Designing a minibinder against SdhE

The surface that the binder covered on the target, the gammaproteobacterial FAD assembly factor SdhE, was built from helices and their adjoining loops. Leucine, methionine and phenylalanine side chains made much of it hydrophobic, while a glutamate, several lysines and exposed backbone groups offered polar partners.

Target sequence: MLSESEFKRIRWACRRGMLELDLMMVPYVEDRFATLSEEDQHRFVRLLECEDTELFKWFLGKDSPEDPEHALIVNDIISYAKSK

Starting minibinder, 93 residues: SGRRARRIIRRIIRRLIRIRRRNRGASPRELAALFIASVRSDPSIPHNPFTLFIGLTILRLIERTGVDDEDTVFRKFSELVGDESFDYFDRQL

A model of the two together, with the target as the first chain:
């Protein structure tokens, strides 16, 4: 189980400064992240290491992550975003 | 192909152009907030994070280019994302 301090750190890290990305990332962290398996939570934390321009292109559909770990989480973020 | 997505995206473009015309001098962040609020009350545009992501992407394009014409904005957005992306958007919007 994630501690409150770990969750706060992740919420802070998902705010990238690009408004477009915040629209995708923040709802995911607030609403879906806590319900993920521990393994998927770790995948999300590693995804935060990627550059804003990479994330933008992946969400826009212009490019796909080469790393399958990134692809799993990117696709889950997109799926959550359209379902709301 | 991508017909529904193109229709929704044109609605978004028209909405953004109208908001910008009615709010001359507003900052990009203020225009973004106005767009988000307007979509919340309009059933013809999907209200979800992906739609808002697309909307803000288009707003940035409009702000950078200064274009105030729907067809020109749509063409520039199509160039940005590539025509193949509209099939993808059809699944997301």
């Amino acid at each position: 189980m994630l501690s409150e301090s770990e969750f706060k750190r992740i919420r802070w890290a998902c705010r990238r400064g690009m408004l477009e990305l915040d629209l995708m990332m923040v709802p995911y962290v607030e609403d879906r992240f806590a319900t993920l398996s521990e393994e998927d939570q770790h995948r999300f934390v590693r995804l935060l290491e990627c550059e804003d321009t990479e994330l933008f292109k992946w969400f826009l559909g212009k490019d796909s992550p080469e790393d399958p770990e990134h692809a799993l989480i990117v696709n889950d973020i997109i799926s959550y975003a359209k379902s709301k | 192909s991508g017909r529904r997505a193109r229709r929704i995206i044109r609605r978004i473009i028209r909405r953004l152009i109208r908001i910008r015309r009615r709010n001359r001098g507003a900052s990009p962040r203020e225009l973004a907030a106005l767009f988000i609020a307007s979509v919340r009350s309009d059933p013809s545009i999907p209200h979800n994070p992906f739609t808002l992501f697309i909307g803000l992407t288009i707003l940035r394009l409009i702000e950078r280019t200064g274009v105030d014409d729907e067809d020109t904005v749509f063409r520039k957005f199509s160039e940005l994302v590539g025509d193949e992306s509209f099939d993808y958007f059809d699944r997301q919007l």

Binder helix 3 lay across target L19, E20, L23, M24, F56, F59 and L60, with its first turn beside target A81. Helices 4 and 5 met the target stretch from F59 to K62. All structures and binding effects described here were predicted by computation, and none was measured. Each variant made one or more swaps in the best binder so far, called the template, and was compared with it.

1. The swap I36->F replaced a helix 2 isoleucine that only grazed target L23. Once it was introduced, the design became a weaker binder in the prediction. The new ring packed on L23, and binder L56 and R60 settled against target E20, but binder P49 lost target P27. The larger side chain may have shifted the binder slightly, although the contacts did not clearly explain the loss.

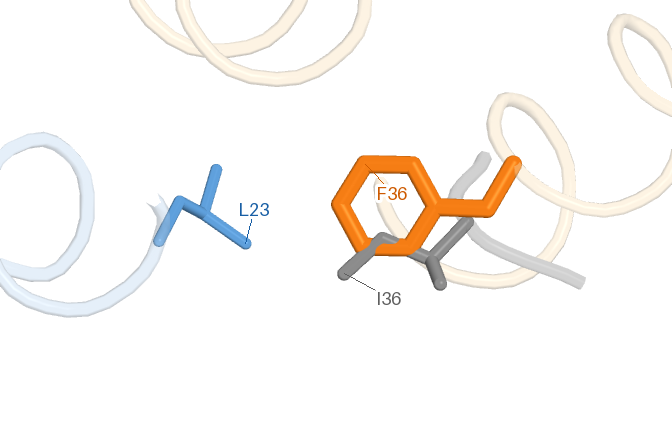
I36->F beside target L23, with the old side chain in gray, the new one in orange and the target in blue. Here and below, any dashes link polar atoms that lie close in one sampled model; some don't hold up in repeat predictions, and the text doesn't count them.

2. F53->Y/L56->H/T57->V altered helix 3, where F53 had lain against target E20, M24, F56, F59 and L60, binder L56 against target L19 and L23, and T57 against target F56. This variant was predicted to be strongly affinity-lowering. No reliable bound arrangement emerged, so there were no new contacts to inspect. Placing a hydroxyl and a polar histidine against a mostly oily surface was a plausible cause, but the swaps could not be separated.

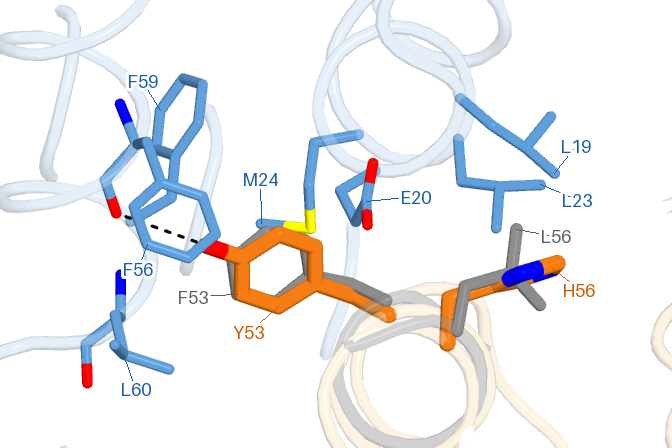
F53->Y and L56->H with target L19, E20, L23, M24, F56, F59 and L60.

3. F50->Y/R91->G changed a helix 3 ring resting on target M24 and A81, and a helix 5 arginine just within reach of target K82. With these swaps, the complex was expected to be about as stable as before, and the template stayed. Y50 kept the old partners, added target I78 and hydrogen-bonded to the backbone of target F59. Binder Y88 lost its own bond to that backbone and its packing on target L60 and G61, so one tyrosine seemed to gain at the other's expense.

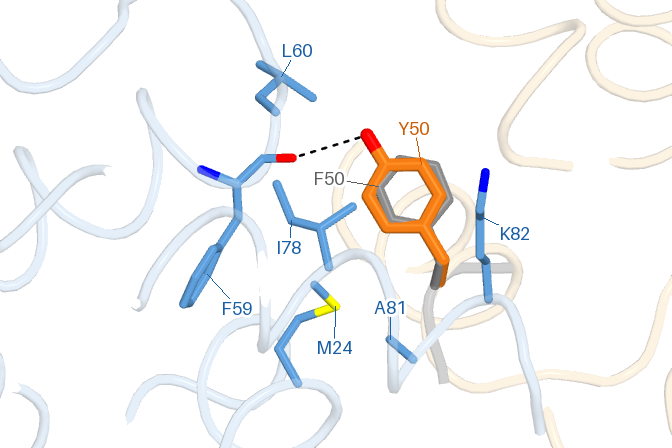
F50->Y among target M24, F59, L60, I78, A81 and K82.

4. In A32->Q/F50->R/F89->W, the old A32 of helix 2 had brushed target L19, F50 had covered target M24 and A81, and F89 of helix 5 had leaned on target L60. The computed verdict was greatly reduced binding. The binder could not be placed with confidence. Burying a charged arginine at hydrophobic position 50 was a likely problem, though either of the other enlarged side chains could have contributed.

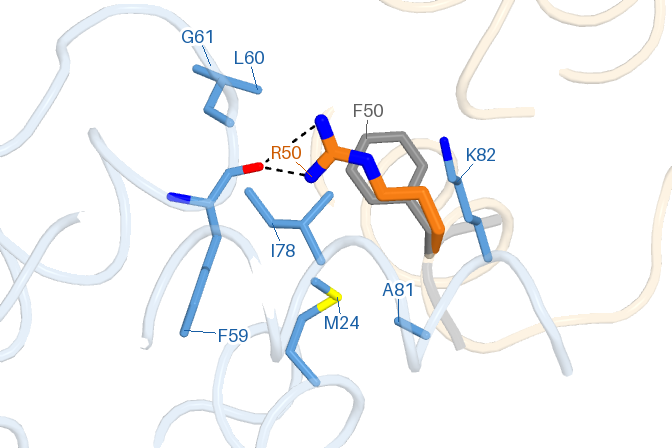
F50->R with target residues including M24, F59, I78 and A81.

5. R29->W/R60->N/L80->W replaced a helix 2 arginine lying on target L19, a helix 3 arginine salt-bridged to target E20, and a helix 4 leucine whose backbone hydrogen-bonded to target K62. The prediction read as a loss in affinity. W29 still met L19, and W80 kept the backbone bond while adding packing on target F56 and L60, but N60 hardly reached E20. Losing the charge pair probably outweighed any benefit of the extra packing.

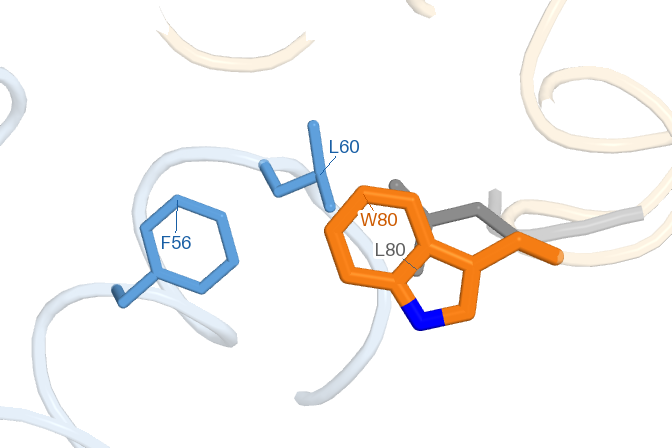
L80->W beside target F56 and L60.

6. Q92->N shortened a helix 5 side chain that had made only glancing contact with target I78 and K82. This variant gained predicted affinity and became the template. N92 packed against K82 and hydrogen-bonded to it, while binder R60 added packing on target E20. As the only swap, it could take the credit, perhaps because the shorter side chain held its amide at a better distance from the lysine.

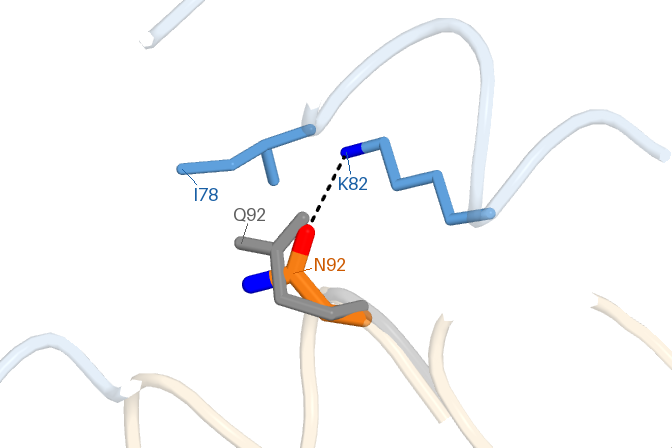
Q92->N beside target I78 and K82.

7. P49->I/L56->R/V81->H changed the proline at the start of helix 3, which touched target P27, A81 and K84, the leucine over target L19, E20 and L23, and a helix 4 valine on target L60. Once these were introduced, the design was modelled as a far weaker binder. It had no trustworthy bound structure. Arginine and histidine may have been too polar or bulky for sites facing target leucines, and the isoleucine's part remained unknown.

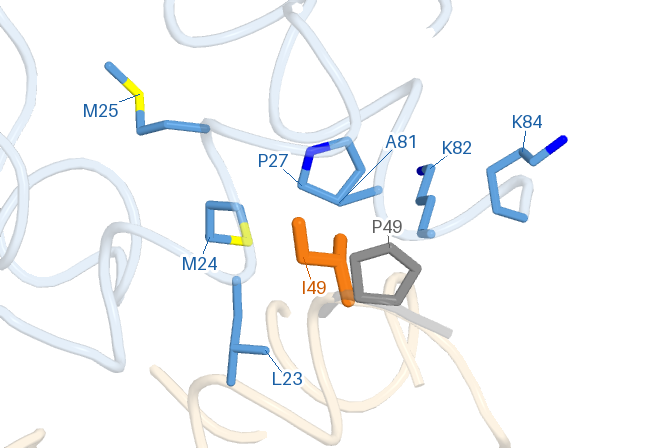
P49->I, with the variant laid onto the template's pose, near target L23, M24, P27, A81 and K84.

8. P49->N/L80->F replaced the same proline, against target P27, A81 and K84, and the leucine whose backbone bonded to target K62. The variant was computed to be affinity-enhancing, and both swaps entered the template. N49 packed on target L23 and A81 and formed a backbone-to-backbone hydrogen bond with A81. F80 kept its backbone bond and packed on target F56, L60 and K62, although binder R60 lost its packing on target E20. Either swap could have helped, since replacing proline frees a backbone NH and phenylalanine covers more hydrophobic surface than leucine.

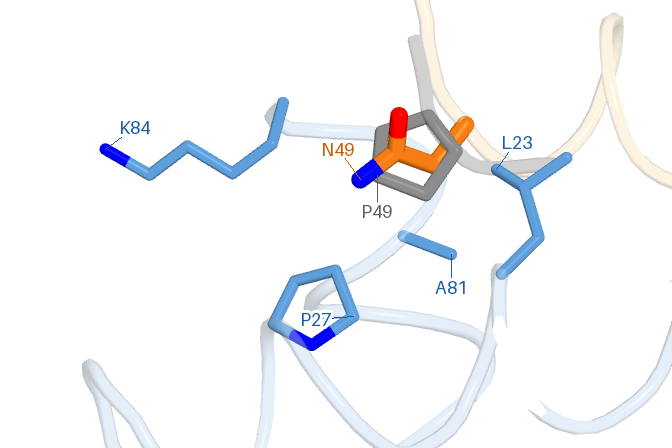
P49->N with target L23, P27, A81 and K84.

9. N48->D/Y88->F/F89->M involved a loop asparagine on target K82 and two helix 5 rings. Y88 had bonded to the backbone of target F59 and packed on target L60 and G61, and F89 had also touched L60. With these swaps, the modelled complex was about as stable as before, and none was kept. D48 stayed on K82, and F88 traded the hydrogen bond for added packing on target F59 and I78, but M89 scarcely met L60. Binder S85 gained hydrogen bonds to the backbone of target G61 and K62, and the binder's R91 backbone bonded to K82, while binder L52 and L56 left target L23. Gains and losses apparently cancelled.

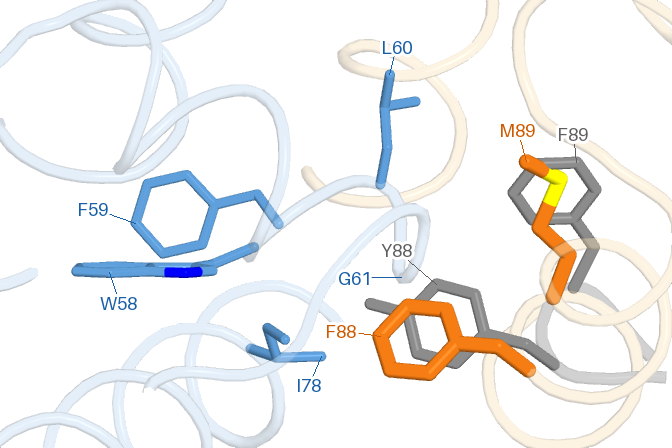
Y88->F and F89->M with target W58, F59, L60, G61 and I78.

10. F50->L/F80->D/Y88->T exchanged three aromatic residues: F50 on target M24, A81 and K82, F80 on target F56, L60 and K62, and Y88 along target F59 to G61. The predicted verdict was sharply reduced binding. L50 lost A81, D80 retained only the backbone bond to K62, and T88 made no lasting contact. Binder L56 also slipped off target L23. Stripping so much hydrophobic cover at once was the likely reason.

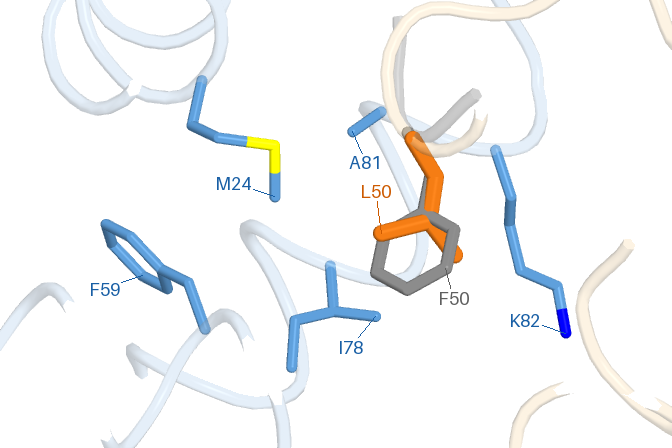
F50->L among target M24, F59, I78, A81 and K82.

11. L56->F/Y88->A replaced the leucine over target L19, E20 and L23 and the tyrosine along target F59 to G61. The computation pointed to a loss in affinity. The binder's new F56 reached only the leucine's old partners, while A88 just skimmed G61. Binder R91 gained a backbone bond to target K82, and N49 lost target L23. The missing ring at position 88 seemed the simplest explanation, though crowding at position 56 was also possible.

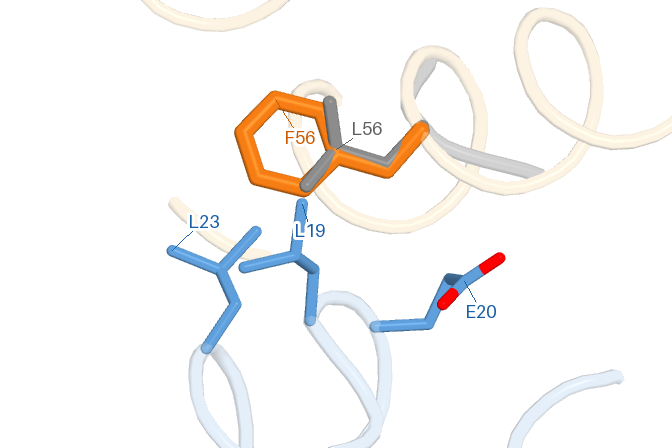
Binder swap L56->F against target L19, E20 and L23.

12. P28->Y/Y88->F changed a helix 2 proline with no persistent target contact and the tyrosine bonded to the backbone of target F59. This variant roughly kept its predicted affinity and was not adopted. Y28 packed on target L19 and hydrogen-bonded to target E20, and F88 packed on target F59, L60, G61 and I78. However, binder N49 lost target L23 and binder L56 lost E20, which may have offset the additions.

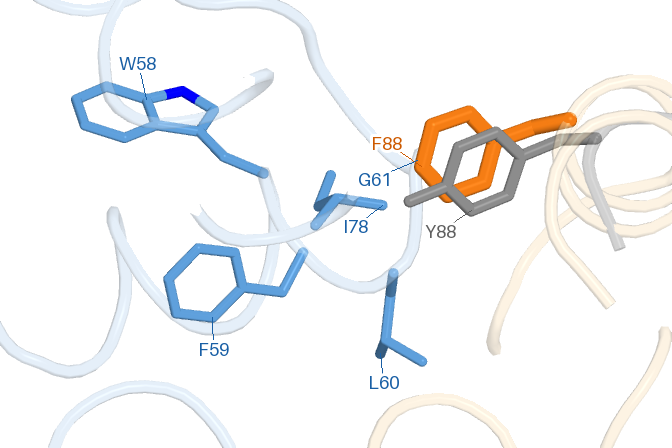
Y88->F with target W58, F59, L60, G61 and I78.

13. L56->A/Y88->F/F89->Y changed the leucine on target L19, E20 and L23, the tyrosine along target F59 to G61, and the phenylalanine on target L60. Once these were introduced, the design became a tighter predicted binder and the new template. A56 still touched L19 and E20, F88 packed on target L60, G61 and I78, and Y89 kept its packing while hydrogen-bonding to the L60 backbone. Binder R91 gained a backbone bond to target K82 as N92 lost its hydrogen bond there, and N49 left target L23. Because Y88->F had appeared in two neutral variants, the new hydroxyl at 89 or the smaller residue at 56 seemed the likelier source, but neither was tested alone.

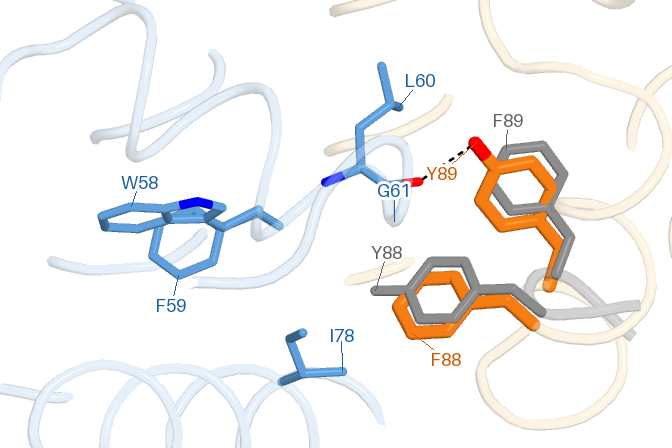
Y88->F and F89->Y with target W58, F59, L60, G61 and I78.

14. L52->Y replaced a helix 3 leucine that by now only brushed target L23. The variant was predicted to be affinity-preserving, and the template stayed. Y52 likewise made little contact with L23, although binder N48 gained a hydrogen bond to the backbone of target K82. Position 52 probably lay too near the rim for a larger ring to matter.

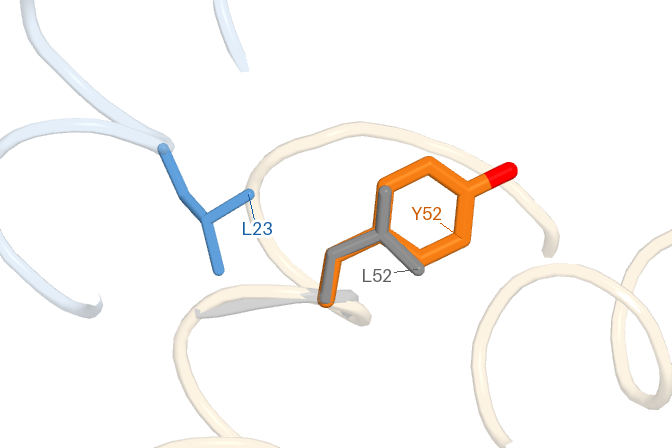
L52->Y beside target L23.

15. N48->S/N92->H changed the loop and helix 5 asparagines that both rested on target K82. With these swaps, the complex was expected to be about as stable as before, and neither was retained. S48 still packed on K82, H92 moved to target I78, and binder F50 lost K82. These contacts appeared to be exchangeable at little cost.

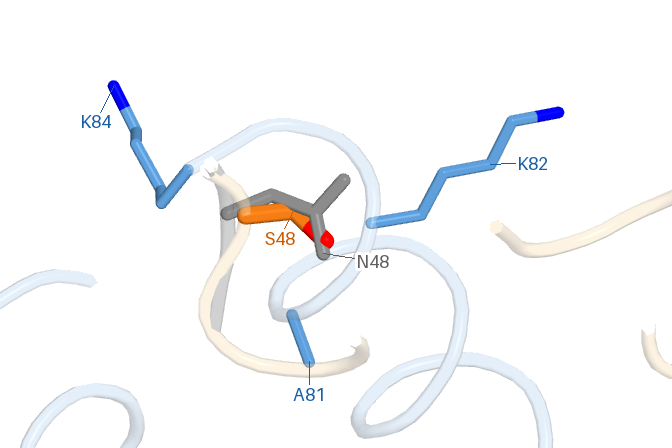
N48->S near target A81, K82 and K84.

16. L52->D put a negative charge in place of the leucine that grazed target L23. The computed verdict was essentially unchanged binding, so the template kept its leucine. D52 remained at the fringe of L23. Tolerance of both aspartate and tyrosine suggested that this side chain contributed little to the interface.

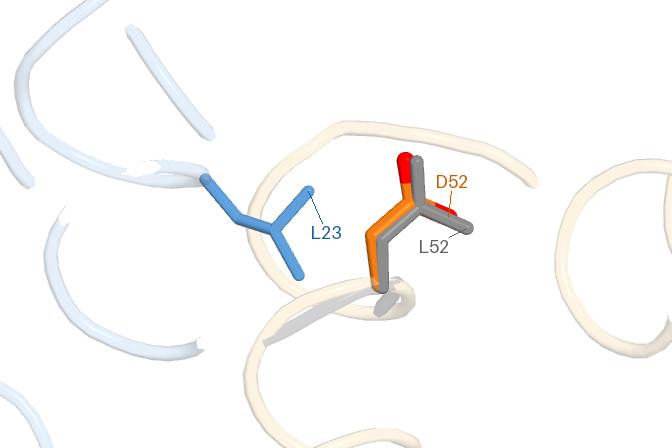
L52->D beside target L23.

17. N48->T/N49->M replaced the loop residue on target K82 and its neighbor, which packed on target A81 and K84 and shared a backbone bond with A81. The prediction read as no real difference, and the template stood. T48 added K84, and M49 added target L23 and P27 while keeping the backbone bond, but binder R91 lost its bond to K82. The extra packing may have been worth little, or been offset by that loss.

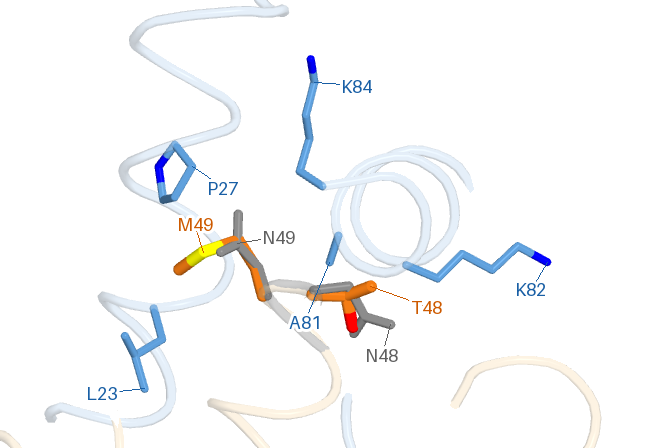
N48->T and N49->M with target L23, P27, A81, K82 and K84.

The best design overall was variant 13, which carried P49->N/L56->A/L80->F/Y88->F/F89->Y/Q92->N. It was predicted to bind far better than the starting design, with a confidently modelled interface.

Final sequence: SGRRARRIIRRIIRRLIRIRRRNRGASPRELAALFIASVRSDPSIPHNNFTLFIGATILRLIERTGVDDEDTVFRKFSEFVGDESFDFYDRNL

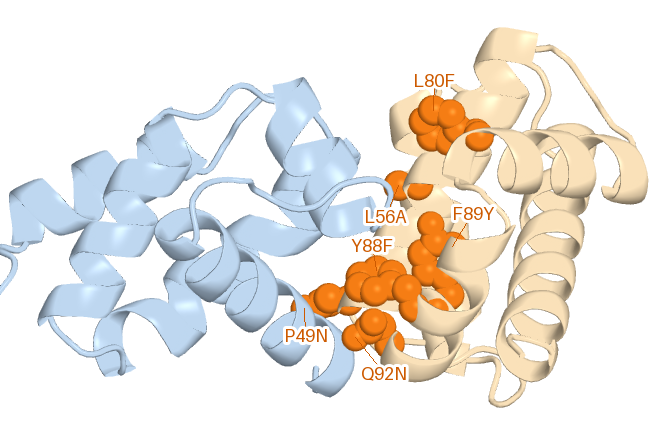
The final complex, with the target in pale blue, the binder in pale orange and the side chains that differ from the start as orange spheres.

Taken together, the predictions favored an aromatic core over the hydrophobic face of SdhE. Binder F50 and F53 covered target M24 and its surroundings, F80 lay on target F56 and L60, and F88 spanned target L60, G61 and I78, with binder T57 and V81 packing alongside. Either phenylalanine or tyrosine appeared acceptable at positions 50 and 88, and a small nonpolar side chain sufficed at position 56.

Around that core, they favored well-placed polar contacts: arginine at 60 paired with target E20, tyrosine at 89 reaching the backbone of target L60, a free backbone NH at 49 near target A81, and asparagine over glutamine at 92 beside target K82. Only the last was isolated by a single swap. Binder positions 48 and 52 accepted every replacement tried without a clear gain. The predictions argued against a ring at position 36 and, on the evidence of combined swaps, against removing the rings at 50, 80 and 88, giving up the salt bridge at 60, or placing charged or strongly polar side chains in the hydrophobic core.